# Mutating an antibody Fv against a heavy-metal-associated domain

The target is a heavy-metal-associated domain-containing protein from Actinomycetota.

Target sequence: MDEFVLGVTGMDCGACERRIEVSLGKVAGVRRVFADHDANQVRVVLDQGGSEAAVRATITAAGFQVKL

Starting Fv, with heavy chain (HC) and light chain (LC) each numbered sequentially: VH: QVQLVQSGAEVKKPGSSVKVSCKASGGTYSDRQISWVRQAPGQGLEWMGWIDLTDSLTNYAQKFQGRVIITADESSNTAYMELNSLKSEDTAVYYCAKDGYYYDSSGNIIPIPGFSIWGQGTMVTVSS VL: DIVLTQTPLSLPVSLGDQASISCRSSQSLLQFFGNQKLHWYLQKPGQSPKLLIYKVSTRLSGVPDRFSGSGSGTDFTLKISRVEAEDLGVYFCSQDVTGTQITFGAGTKLELK

Predicted structure:
């Protein structure tokens, strides 16, 4: 299991957090997601076979900015 | 302020389906997410799911997965909740609800977590 | 799913009494970022629920200061310092920790003795 925190901007409310949490929960290998718009952070727990690149791409496709 | 107005009461037979509408009007706040919550007579509140009207992203409560379909018409700011294979236990008031907001002294929109905006409720009665 | 257990289920009071309602979560609501998405609602007969308190302790604008929320982790409390007739109804707690499964407590009916 991998666990990491991404800097994510463009989240401004609880609905944004819910969008990210649900969108990432549908990505293969994503076990848990915690989003916090006040912290500008998203924490992700991956199962085996999960991809951080897929996580980053999903956040970007949802309309938010991921810090490198 | 955003207002949520729901469709009228329904009487249904077991085995049928119901579709309740919830129209959002007023306000310009960008949060377009609507939740559905039901309450059987004399019982507590059960969250059923939400939809984001922006792209129709949905998320369902586990209990209702496979029986509930939540959809939206973005052009009319309307969400719909369809519940299939109705049983007498589905007799309830069905609410739509959403997170609210307020304007601070500078005119900025500040979000309020939690459902501060509710529709008036739609009674659905399932009887033989 | 996170289960919220409210106690008591019925709370008979006289006007002017202090009332205290408990909400206990099956899992800690503390997020990594310190935020706790635990909210309180009041539902009066024949009405939609109304949000009173969000994020444990923040009163919604227009909610009287006789309402206060407190707690952390798994144990949360709503207090009403002096019950008025307009406070009667059913109180629900709710949680929205992950946004994937929102849940409510079963409710506490605040009613006259």
């Amino acid at each position: 299991m991998d666990e990491f925190v991404l800097g994510v901007t463009g989240m401004d409310c609880g609905a944004c957090e819910r969008r990210i949490e649900v969108s990432l929960g549908k990505v293969a290998g994503v076990r848990r997601v915690f989003a916090d718009h006040d912290a500008n952070q998203v924490r992700v727990v991956l199962d085996q076979g999960g991809s951080e690149a897929a996580v980053r791409a999903t956040i970007t496709a949802a309309g938010f900015q991921v810090k490198l | 302020q955003v207002q949520l107005v729901q469709s009228g009461a329904e009487v249904k037979k077991p085995g049928s389906s119901v579709k309740v509408s919830c129209k959002a009007s007023g306000g310009t706040y960008s949060d377009r997410q609507i939740s559905w919550v039901r309450q059987a007579p004399g019982q507590g509140l059960e969250w059923m799911g939400w939809i984001d009207l922006t792209d129709s992203l949905t998320n369902y409560a586990q209990k209702f997965q496979g029986r509930v379909i939540i959809t939206a018409d973005e052009s009319s700011n309307t969400a719909y909740m369809e519940l299939n294979s109705l049983k007498s236990e589905d007799t309830a008031v069905y609410y739509c609800a959403k997170d609210g907001y307020y304007y601070d002294s500078s005119g900025n929109i500040i979000p309020i977590p939690g459902f501060s905006i509710w529709g008036q409720g739609t009674m659905v009665t399932v009887s033989s | 799913d996170i289960v919220l257990t409210q106690t008591p289920l019925s709370l008979p009071v006289s006007l002017g009494d202090q009332a205290s309602i408990s909400c206990r979560s099956s899992q800690s609501l503390l997020q990594f970022f310190g935020n706790q998405k635990l909210h309180w609602y009041l539902q009066k007969p024949g009405q939609s629920p109304k949000l009173l308190i969000y994020k444990v302790s923040t009163r919604l604008s227009g909610v009287p200061d006789r309402f206060s929320g407190s707690g952390s982790g798994t144990d949360f409390t709503l207090k009403i310092s002096r019950v008025e007739a307009e406070d009667l109804g059913v109180y629900f707690c709710s949680q929205d920790v992950t946004g994937t499964q929102i849940t409510f407590g079963a409710g506490t009916k605040l009613e006259l003795k």

All structures and binding effects described here are computed predictions, not laboratory measurements.

## The helix face and the neighbouring strands

Trial 1 mutates HC leucine 57 to histidine and LC phenylalanine 32 to tryptophan. HC Leu57, in CDR-H2, rests against Arg19 and Val22 on a target helix, while LC Phe32, in CDR-L1, meets Phe34 and Arg43 on the target's strands. The variant is predicted to bind worse, so the starting design remains the baseline. It has no reliable placement on the target, leaving its contacts unknown. Histidine may be too polar beside target Val22, or tryptophan too bulky for its site.

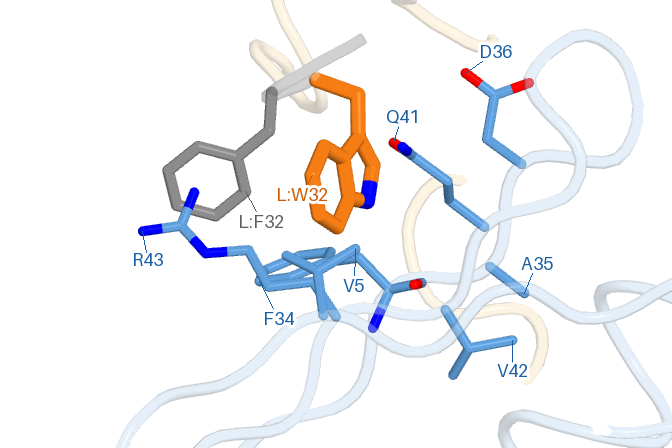
LC phenylalanine 32 to tryptophan near target Phe34 and Arg43, with the old side chain gray, the new one orange and target residues blue. The close-ups each come from a single predicted structure, whose polar contacts are dashed; the description keeps to bonds found in a majority of the models.

Trial 2 changes two CDR-H3 residues, HC aspartate 99 to isoleucine and HC proline 111 to valine. The aspartate forms a salt bridge with target Arg18, and the proline touches Cys13 in a target loop. The result is a poorer predicted binder and is dropped. Its pose is uncertain, but isoleucine cannot balance an arginine's charge, and losing proline may loosen the CDR.

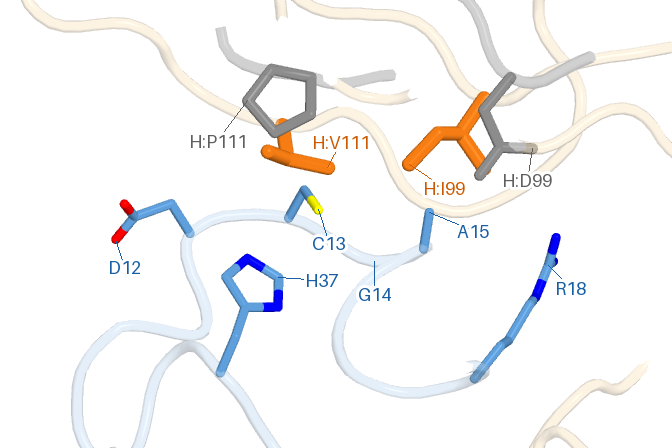
HC proline 111 to valine and HC aspartate 99 to isoleucine, with target Cys13, Gly14, Ala15 and Arg18.

Trial 3 pairs HC leucine 57 to valine with LC threonine 100 to proline. The leucine covers target Arg19 and Val22, and the threonine, in CDR-L3, only grazes target Glu21 and Val22. This pair is predicted to bind worse and is set aside. No dependable complex emerges. Valine may be too short to cover the helix as leucine does, or proline may distort CDR-L3.

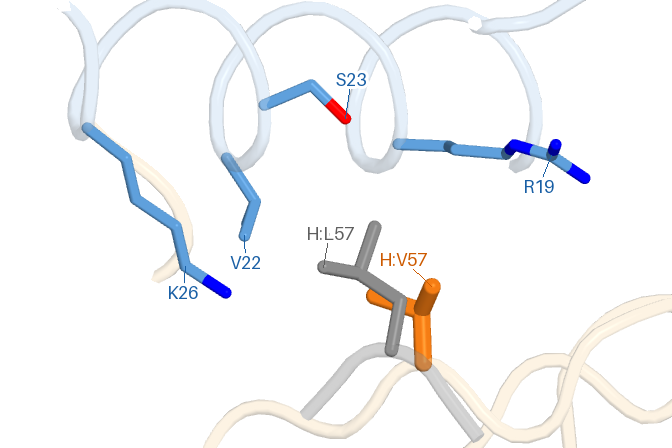
HC leucine 57 to valine beside target Arg19, Val22, Ser23 and Lys26.

Trial 4 combines HC aspartate 99 to tryptophan with LC asparagine 35 to arginine. The aspartate pairs with target Arg18, while the CDR-L1 asparagine brushes target Asp36. The combination is a poorer predicted binder, and the baseline stands. Without a trustworthy pose, there is no telling whether the new arginine reaches target Asp36. Replacing a charge partner of target Arg18 with a large neutral ring is a plausible cost.

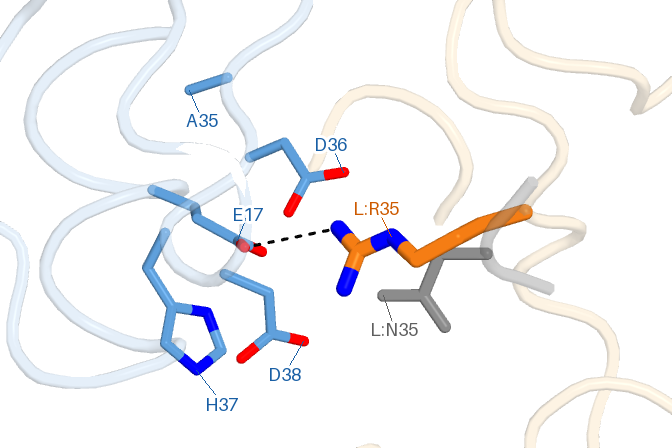
LC asparagine 35 to arginine near target Glu17, Asp36, His37 and Asp38.

Trial 5 mutates HC isoleucine 109 to leucine, at a CDR-H3 position with no consistent target contact. Predicted binding is about the same, and isoleucine stays. Leucine finds no lasting contact either, so the interface probably has little way to distinguish these similar side chains.

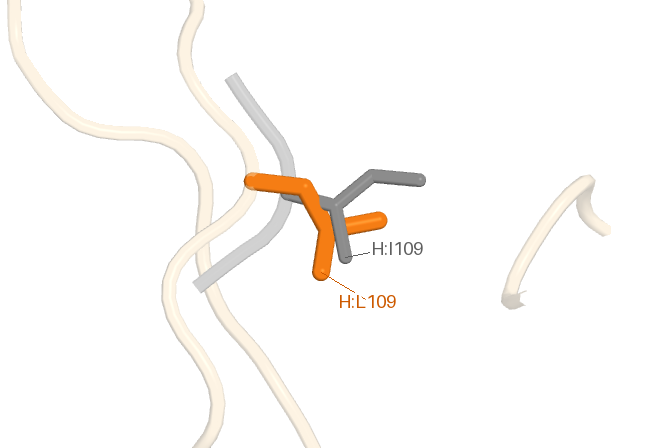
HC isoleucine 109 to leucine, with no target residue close enough to draw.

## The acids around target Arg18 and Arg19

Trial 6 changes HC aspartate 52 to glutamate and HC aspartate 55 to valine. Both CDR-H2 aspartates form salt bridges with target Arg19, and HC Asp52 also lies against it. The variant is predicted to bind worse and is discarded. Its position on the target is unresolved. Valine removes a negative charge and glutamate shifts the other outward, either of which could spoil the arginine's site.

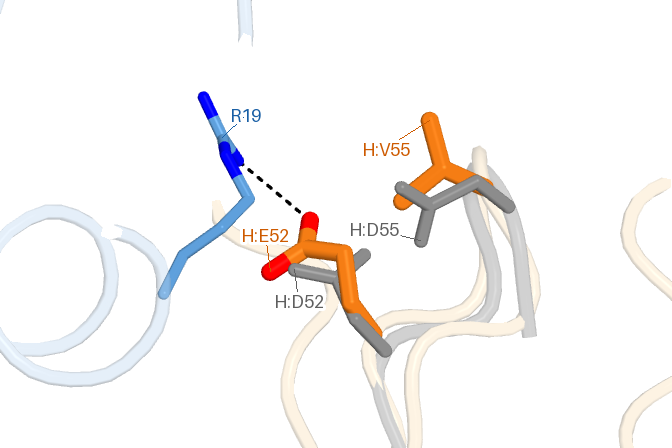
HC aspartate 52 to glutamate and HC aspartate 55 to valine around target Arg19.

Trial 7 makes two mutations, HC glutamine 33 to aspartate and LC phenylalanine 33 to tryptophan. The glutamine, in CDR-H1, touches target Ala15 and Arg18, hydrogen bonding to the alanine's backbone and to the arginine. The CDR-L1 phenylalanine lies across target Phe34, Asp36, Ala39, Gln41 and Arg43.

This design is a better predicted binder and becomes the baseline. HC Asp33 gives up the backbone bond but still touches target Ala15, and it forms a salt bridge with target Arg18. LC Trp33 keeps the phenylalanine's contacts, extends to target Ala35 and hydrogen bonds to target Gln41. HC Trp50 also gains contact with target Arg19. Both the added charge pairing and the broader ring, with its hydrogen bond donor, could help.

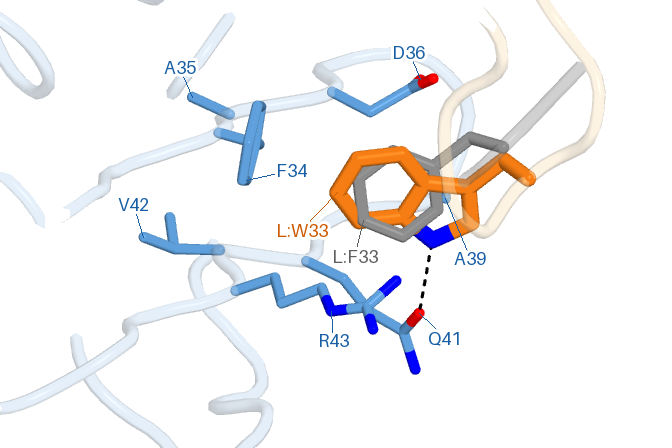
LC phenylalanine 33 to tryptophan against target Phe34, Ala35, Asp36, Ala39, Gln41 and Arg43.

Trial 8 mutates HC aspartate 52 to serine, at the salt bridge with target Arg19. The mutant is predicted to bind worse, so aspartate is retained. Serine still touches the arginine, and HC Leu57 picks up target Ser23, but the salt bridge is gone. As a single mutation, this suggests that contact alone cannot replace a negative charge here.

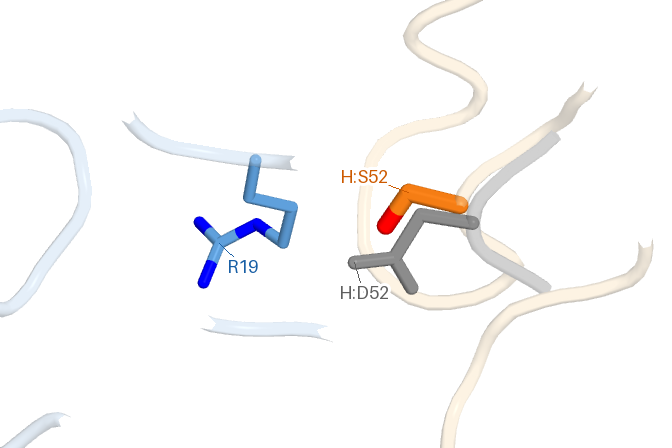
HC aspartate 52 to serine next to target Arg19.

Trial 9 couples HC tyrosine 29 to leucine, in CDR-H1, with HC phenylalanine 115 to methionine, in CDR-H3. The tyrosine makes only marginal contact with target Cys13, as does the phenylalanine with target Arg18. A poorer predicted binder results, and neither mutation is kept. Neither new residue holds a target contact. Such faint losses explain little, though the aromatic rings may help support their own loops.

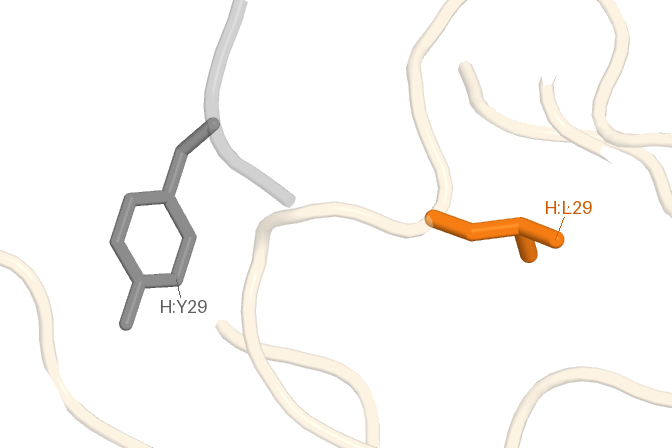
HC tyrosine 29 to leucine, with the old binder overlaid on the new pose and no target residue close enough to draw.

## Along the helix, from target Arg18 to Lys26

Trial 10 mutates HC leucine 57 to glutamate. In the current baseline, this leucine lies against target Val22 and Lys26. The mutant is predicted to bind far worse and is rejected. It yields no credible pose, although the nearby target Lys26 and Arg19 might seem to invite an acid. The site probably needs nonpolar cover for target Val22, where burying a charge would be costly. That reading also fits the earlier variants carrying polar histidine or shorter valine.

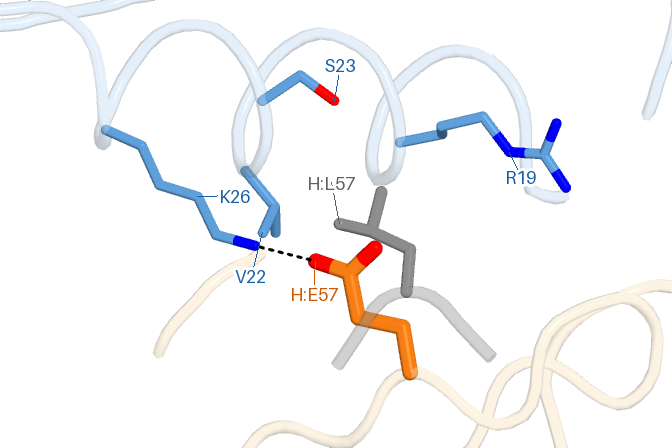
HC leucine 57 to glutamate among target Arg19, Val22, Ser23 and Lys26.

Trial 11 joins HC aspartate 99 to proline with LC glycine 99 to serine. The aspartate is bridged to target Arg18, and the CDR-L3 glycine hydrogen bonds through its backbone to target Glu21. The variant is a far poorer predicted binder, leaving the baseline unchanged.

Serine keeps the backbone bond, adds another hydrogen bond to target Glu21 and touches target Arg18. Proline, however, scarcely reaches that arginine. LC Asp96 loses its own salt bridge to it, and LC Thr98 leaves target Phe34. The loss of charge pairing around target Arg18 likely outweighs the new contacts, though either mutation could have disturbed CDR-L3.

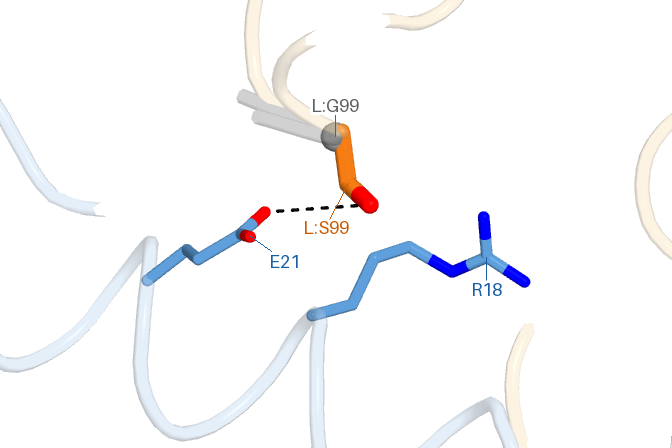
LC glycine 99 to serine beside target Arg18 and Glu21.

Trial 12 changes HC aspartate 99 to glutamate and LC threonine 98 to glutamine. The aspartate again starts from its salt bridge with target Arg18, and the CDR-L3 threonine from contact with target Phe34. Together they are predicted to bind better, and both enter the baseline.

Glutamate preserves the salt bridge, unlike the neutral residues tried there. Glutamine stays against target Phe34 and adds a hydrogen bond to the backbone of target Val33. LC Gly99 gains a backbone hydrogen bond to target Arg18, while HC Asp33 loses its salt bridge to that residue. The longer side chains may reach their partners more comfortably, but their contributions cannot be separated.

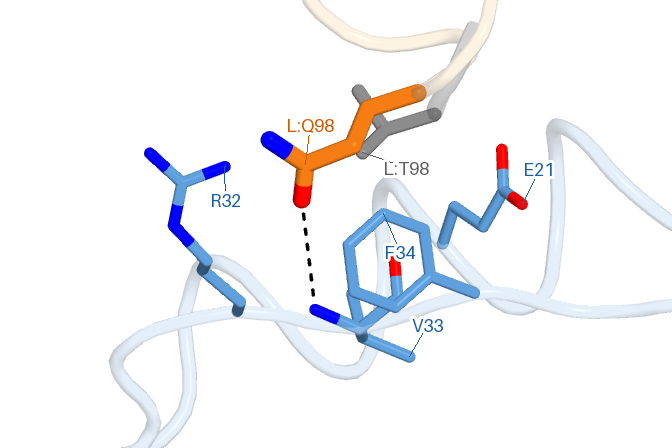
LC threonine 98 to glutamine near target Glu21, Arg32, Val33 and Phe34.

## CDR-H2 and the light-chain loops

Trial 13 mutates HC threonine 58 to valine. This CDR-H2 residue uses its backbone to hydrogen bond with target Lys26. Predicted binding is essentially unchanged, and the baseline keeps threonine. Valine makes the same bond, which suggests that the threonine's hydroxyl matters little.

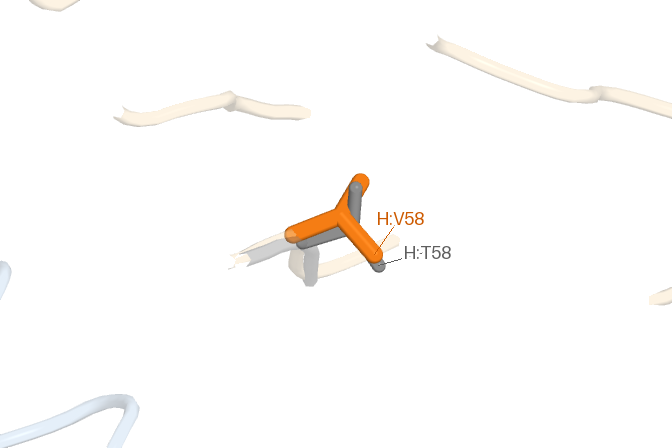
HC threonine 58 to valine, with no target residue near enough to be shown.

Trial 14 combines HC threonine 58 to lysine with LC tryptophan 33 to phenylalanine, the starting residue. The threonine has its backbone bond to target Lys26, while the tryptophan spreads over the target's strands and hydrogen bonds to Gln41. The variant is predicted to bind worse and is not carried forward.

Lysine retains the backbone bond. Phenylalanine still touches target Asp36, Ala39 and Gln41, but loses the hydrogen bond and the contacts with target Phe34, Ala35 and Arg43. Elsewhere, HC Tyr29 leaves target Cys13, and HC Arg32 no longer sits close to the like-charged target Arg19. The smaller ring is the likelier cause, although a lysine near target Lys26 could also be unfavorable.

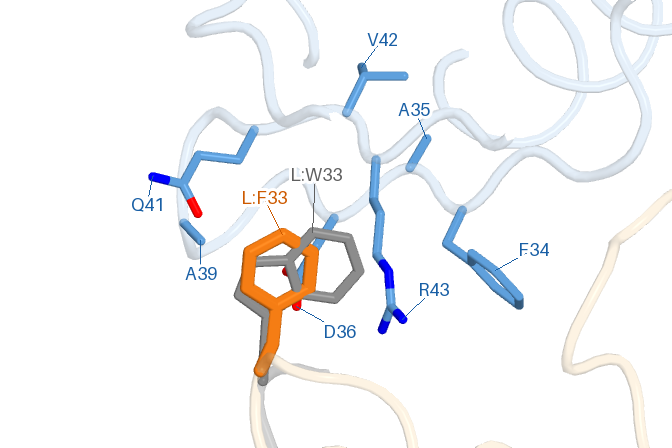
LC tryptophan 33 to phenylalanine, with target Phe34, Ala35, Asp36, Ala39, Gln41 and Arg43.

Trial 15 mutates HC asparagine 59 to leucine, where CDR-H2 meets target Val22. The mutant is a better predicted binder and takes over as the baseline. Leucine touches the same valine, and its hydrocarbon surface probably suits that partner better than a polar amide does. Shifts at the target's loop may also contribute. HC Ser30 now hydrogen bonds to the backbone of target Asp12 and touches target Cys13, which HC Tyr29 leaves, and HC Ile109 reaches target Asp12.

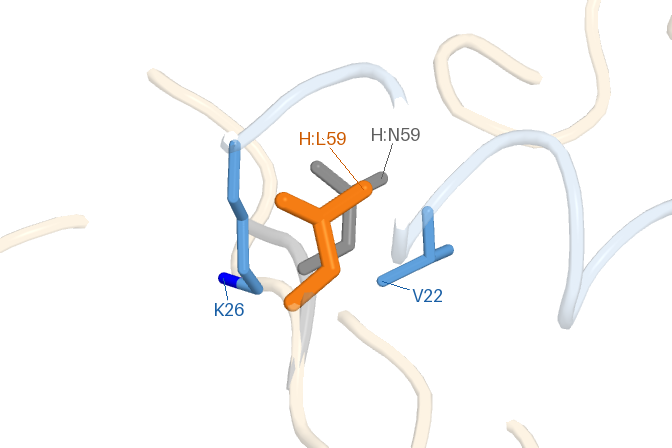
HC asparagine 59 to leucine near target Val22 and Lys26.

Trial 16 pairs HC aspartate 52 to serine with LC glycine 99 to glutamine. The aspartate forms a salt bridge with target Arg19, and the glycine's backbone bonds to target Arg18 and Glu21. This design is predicted to bind worse, so the baseline holds.

Glutamine keeps those backbone bonds, lies against both residues and adds hydrogen bonds to target Glu17 and Arg18. HC Asp33 regains its salt bridge with target Arg18. However, serine touches target Arg19 without pairing with its charge, HC Leu57 shifts from that arginine toward target Ser23, and HC Ser30 loses the target's loop. The serine was unfavorable alone in trial 8 and may account for this outcome, leaving the glutamine's own effect unknown.

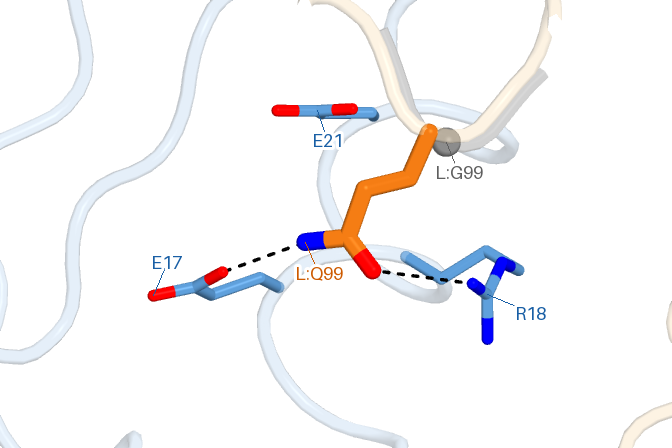
LC glycine 99 to glutamine among target Glu17, Arg18 and Glu21.

Trial 17 changes HC leucine 59 to phenylalanine and LC lysine 37 to proline. The leucine rests on target Val22, and the CDR-L1 lysine forms a salt bridge with target Glu17. The outcome is a far poorer predicted binder, and both mutations are dropped.

Phenylalanine still meets target Val22, but proline has no lasting target contact. HC Ser30 and HC Ile109 lose their contacts with target Asp12, and the serine also leaves target Cys13, while HC Asp33 recovers its bridge to target Arg18. The missing lysine charge and proline's constraint on the backbone are likely costs, though the larger ring may also shift the fit.

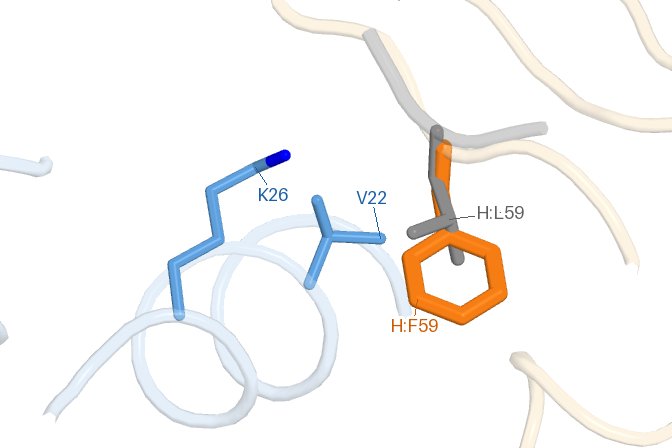
HC leucine 59 to phenylalanine beside target Val22 and Lys26.

## The interface as a whole

The best design comes from trial 15. It carries HC Asp33, HC Leu59, HC Glu99, LC Trp33 and LC Gln98. It is predicted to bind far better than the starting Fv, and its interface is modelled with confidence.

Final sequence: VH: QVQLVQSGAEVKKPGSSVKVSCKASGGTYSDRDISWVRQAPGQGLEWMGWIDLTDSLTLYAQKFQGRVIITADESSNTAYMELNSLKSEDTAVYYCAKEGYYYDSSGNIIPIPGFSIWGQGTMVTVSS VL: DIVLTQTPLSLPVSLGDQASISCRSSQSLLQFWGNQKLHWYLQKPGQSPKLLIYKVSTRLSGVPDRFSGSGSGTDFTLKISRVEAEDLGVYFCSQDVQGTQITFGAGTKLELK

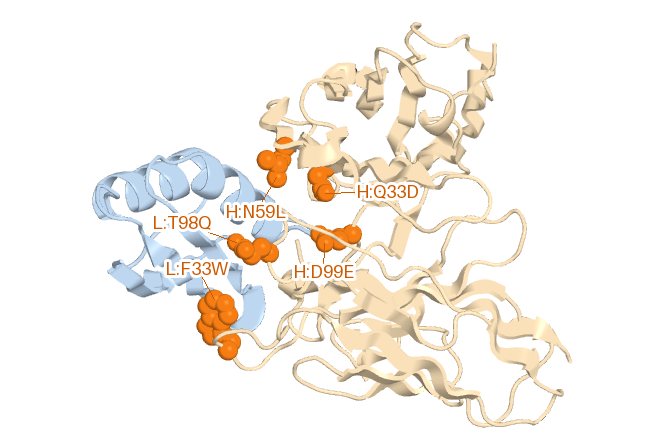
The whole final complex, with the target pale blue, the binder pale orange and side chains that differ from the start as orange spheres.

The predictions favor acids around the target's helical arginines. HC Glu99 and LC Asp96 pair with target Arg18, and HC Asp52 and HC Asp55 with target Arg19. The evidence is most direct for HC Asp52, whereas the salt bridge from HC Asp33 comes and goes. LC Lys37 and LC Lys55 supply positive partners for target Glu17 and Asp38, respectively.

Target Val22 favors nonpolar cover, provided by HC Trp50 and the leucines at HC positions 57 and 59. On the target's strands, the favored designs offer a broad aromatic ring that can donate a hydrogen bond, LC Trp33, and a polar side chain long enough to reach the target's backbone, LC Gln98. Both arrived alongside other mutations, so their individual roles are less certain.

The predictions argue against neutral residues at HC positions 52 and 99, and especially against an acid at HC position 57. Every variant that introduced a proline was also a poorer predicted binder, though each carried a second mutation. Extra hydrogen bonds from LC position 99 did not rescue designs that gave up a salt bridge, so the modelled priority is to preserve charge pairing while improving the surrounding fit.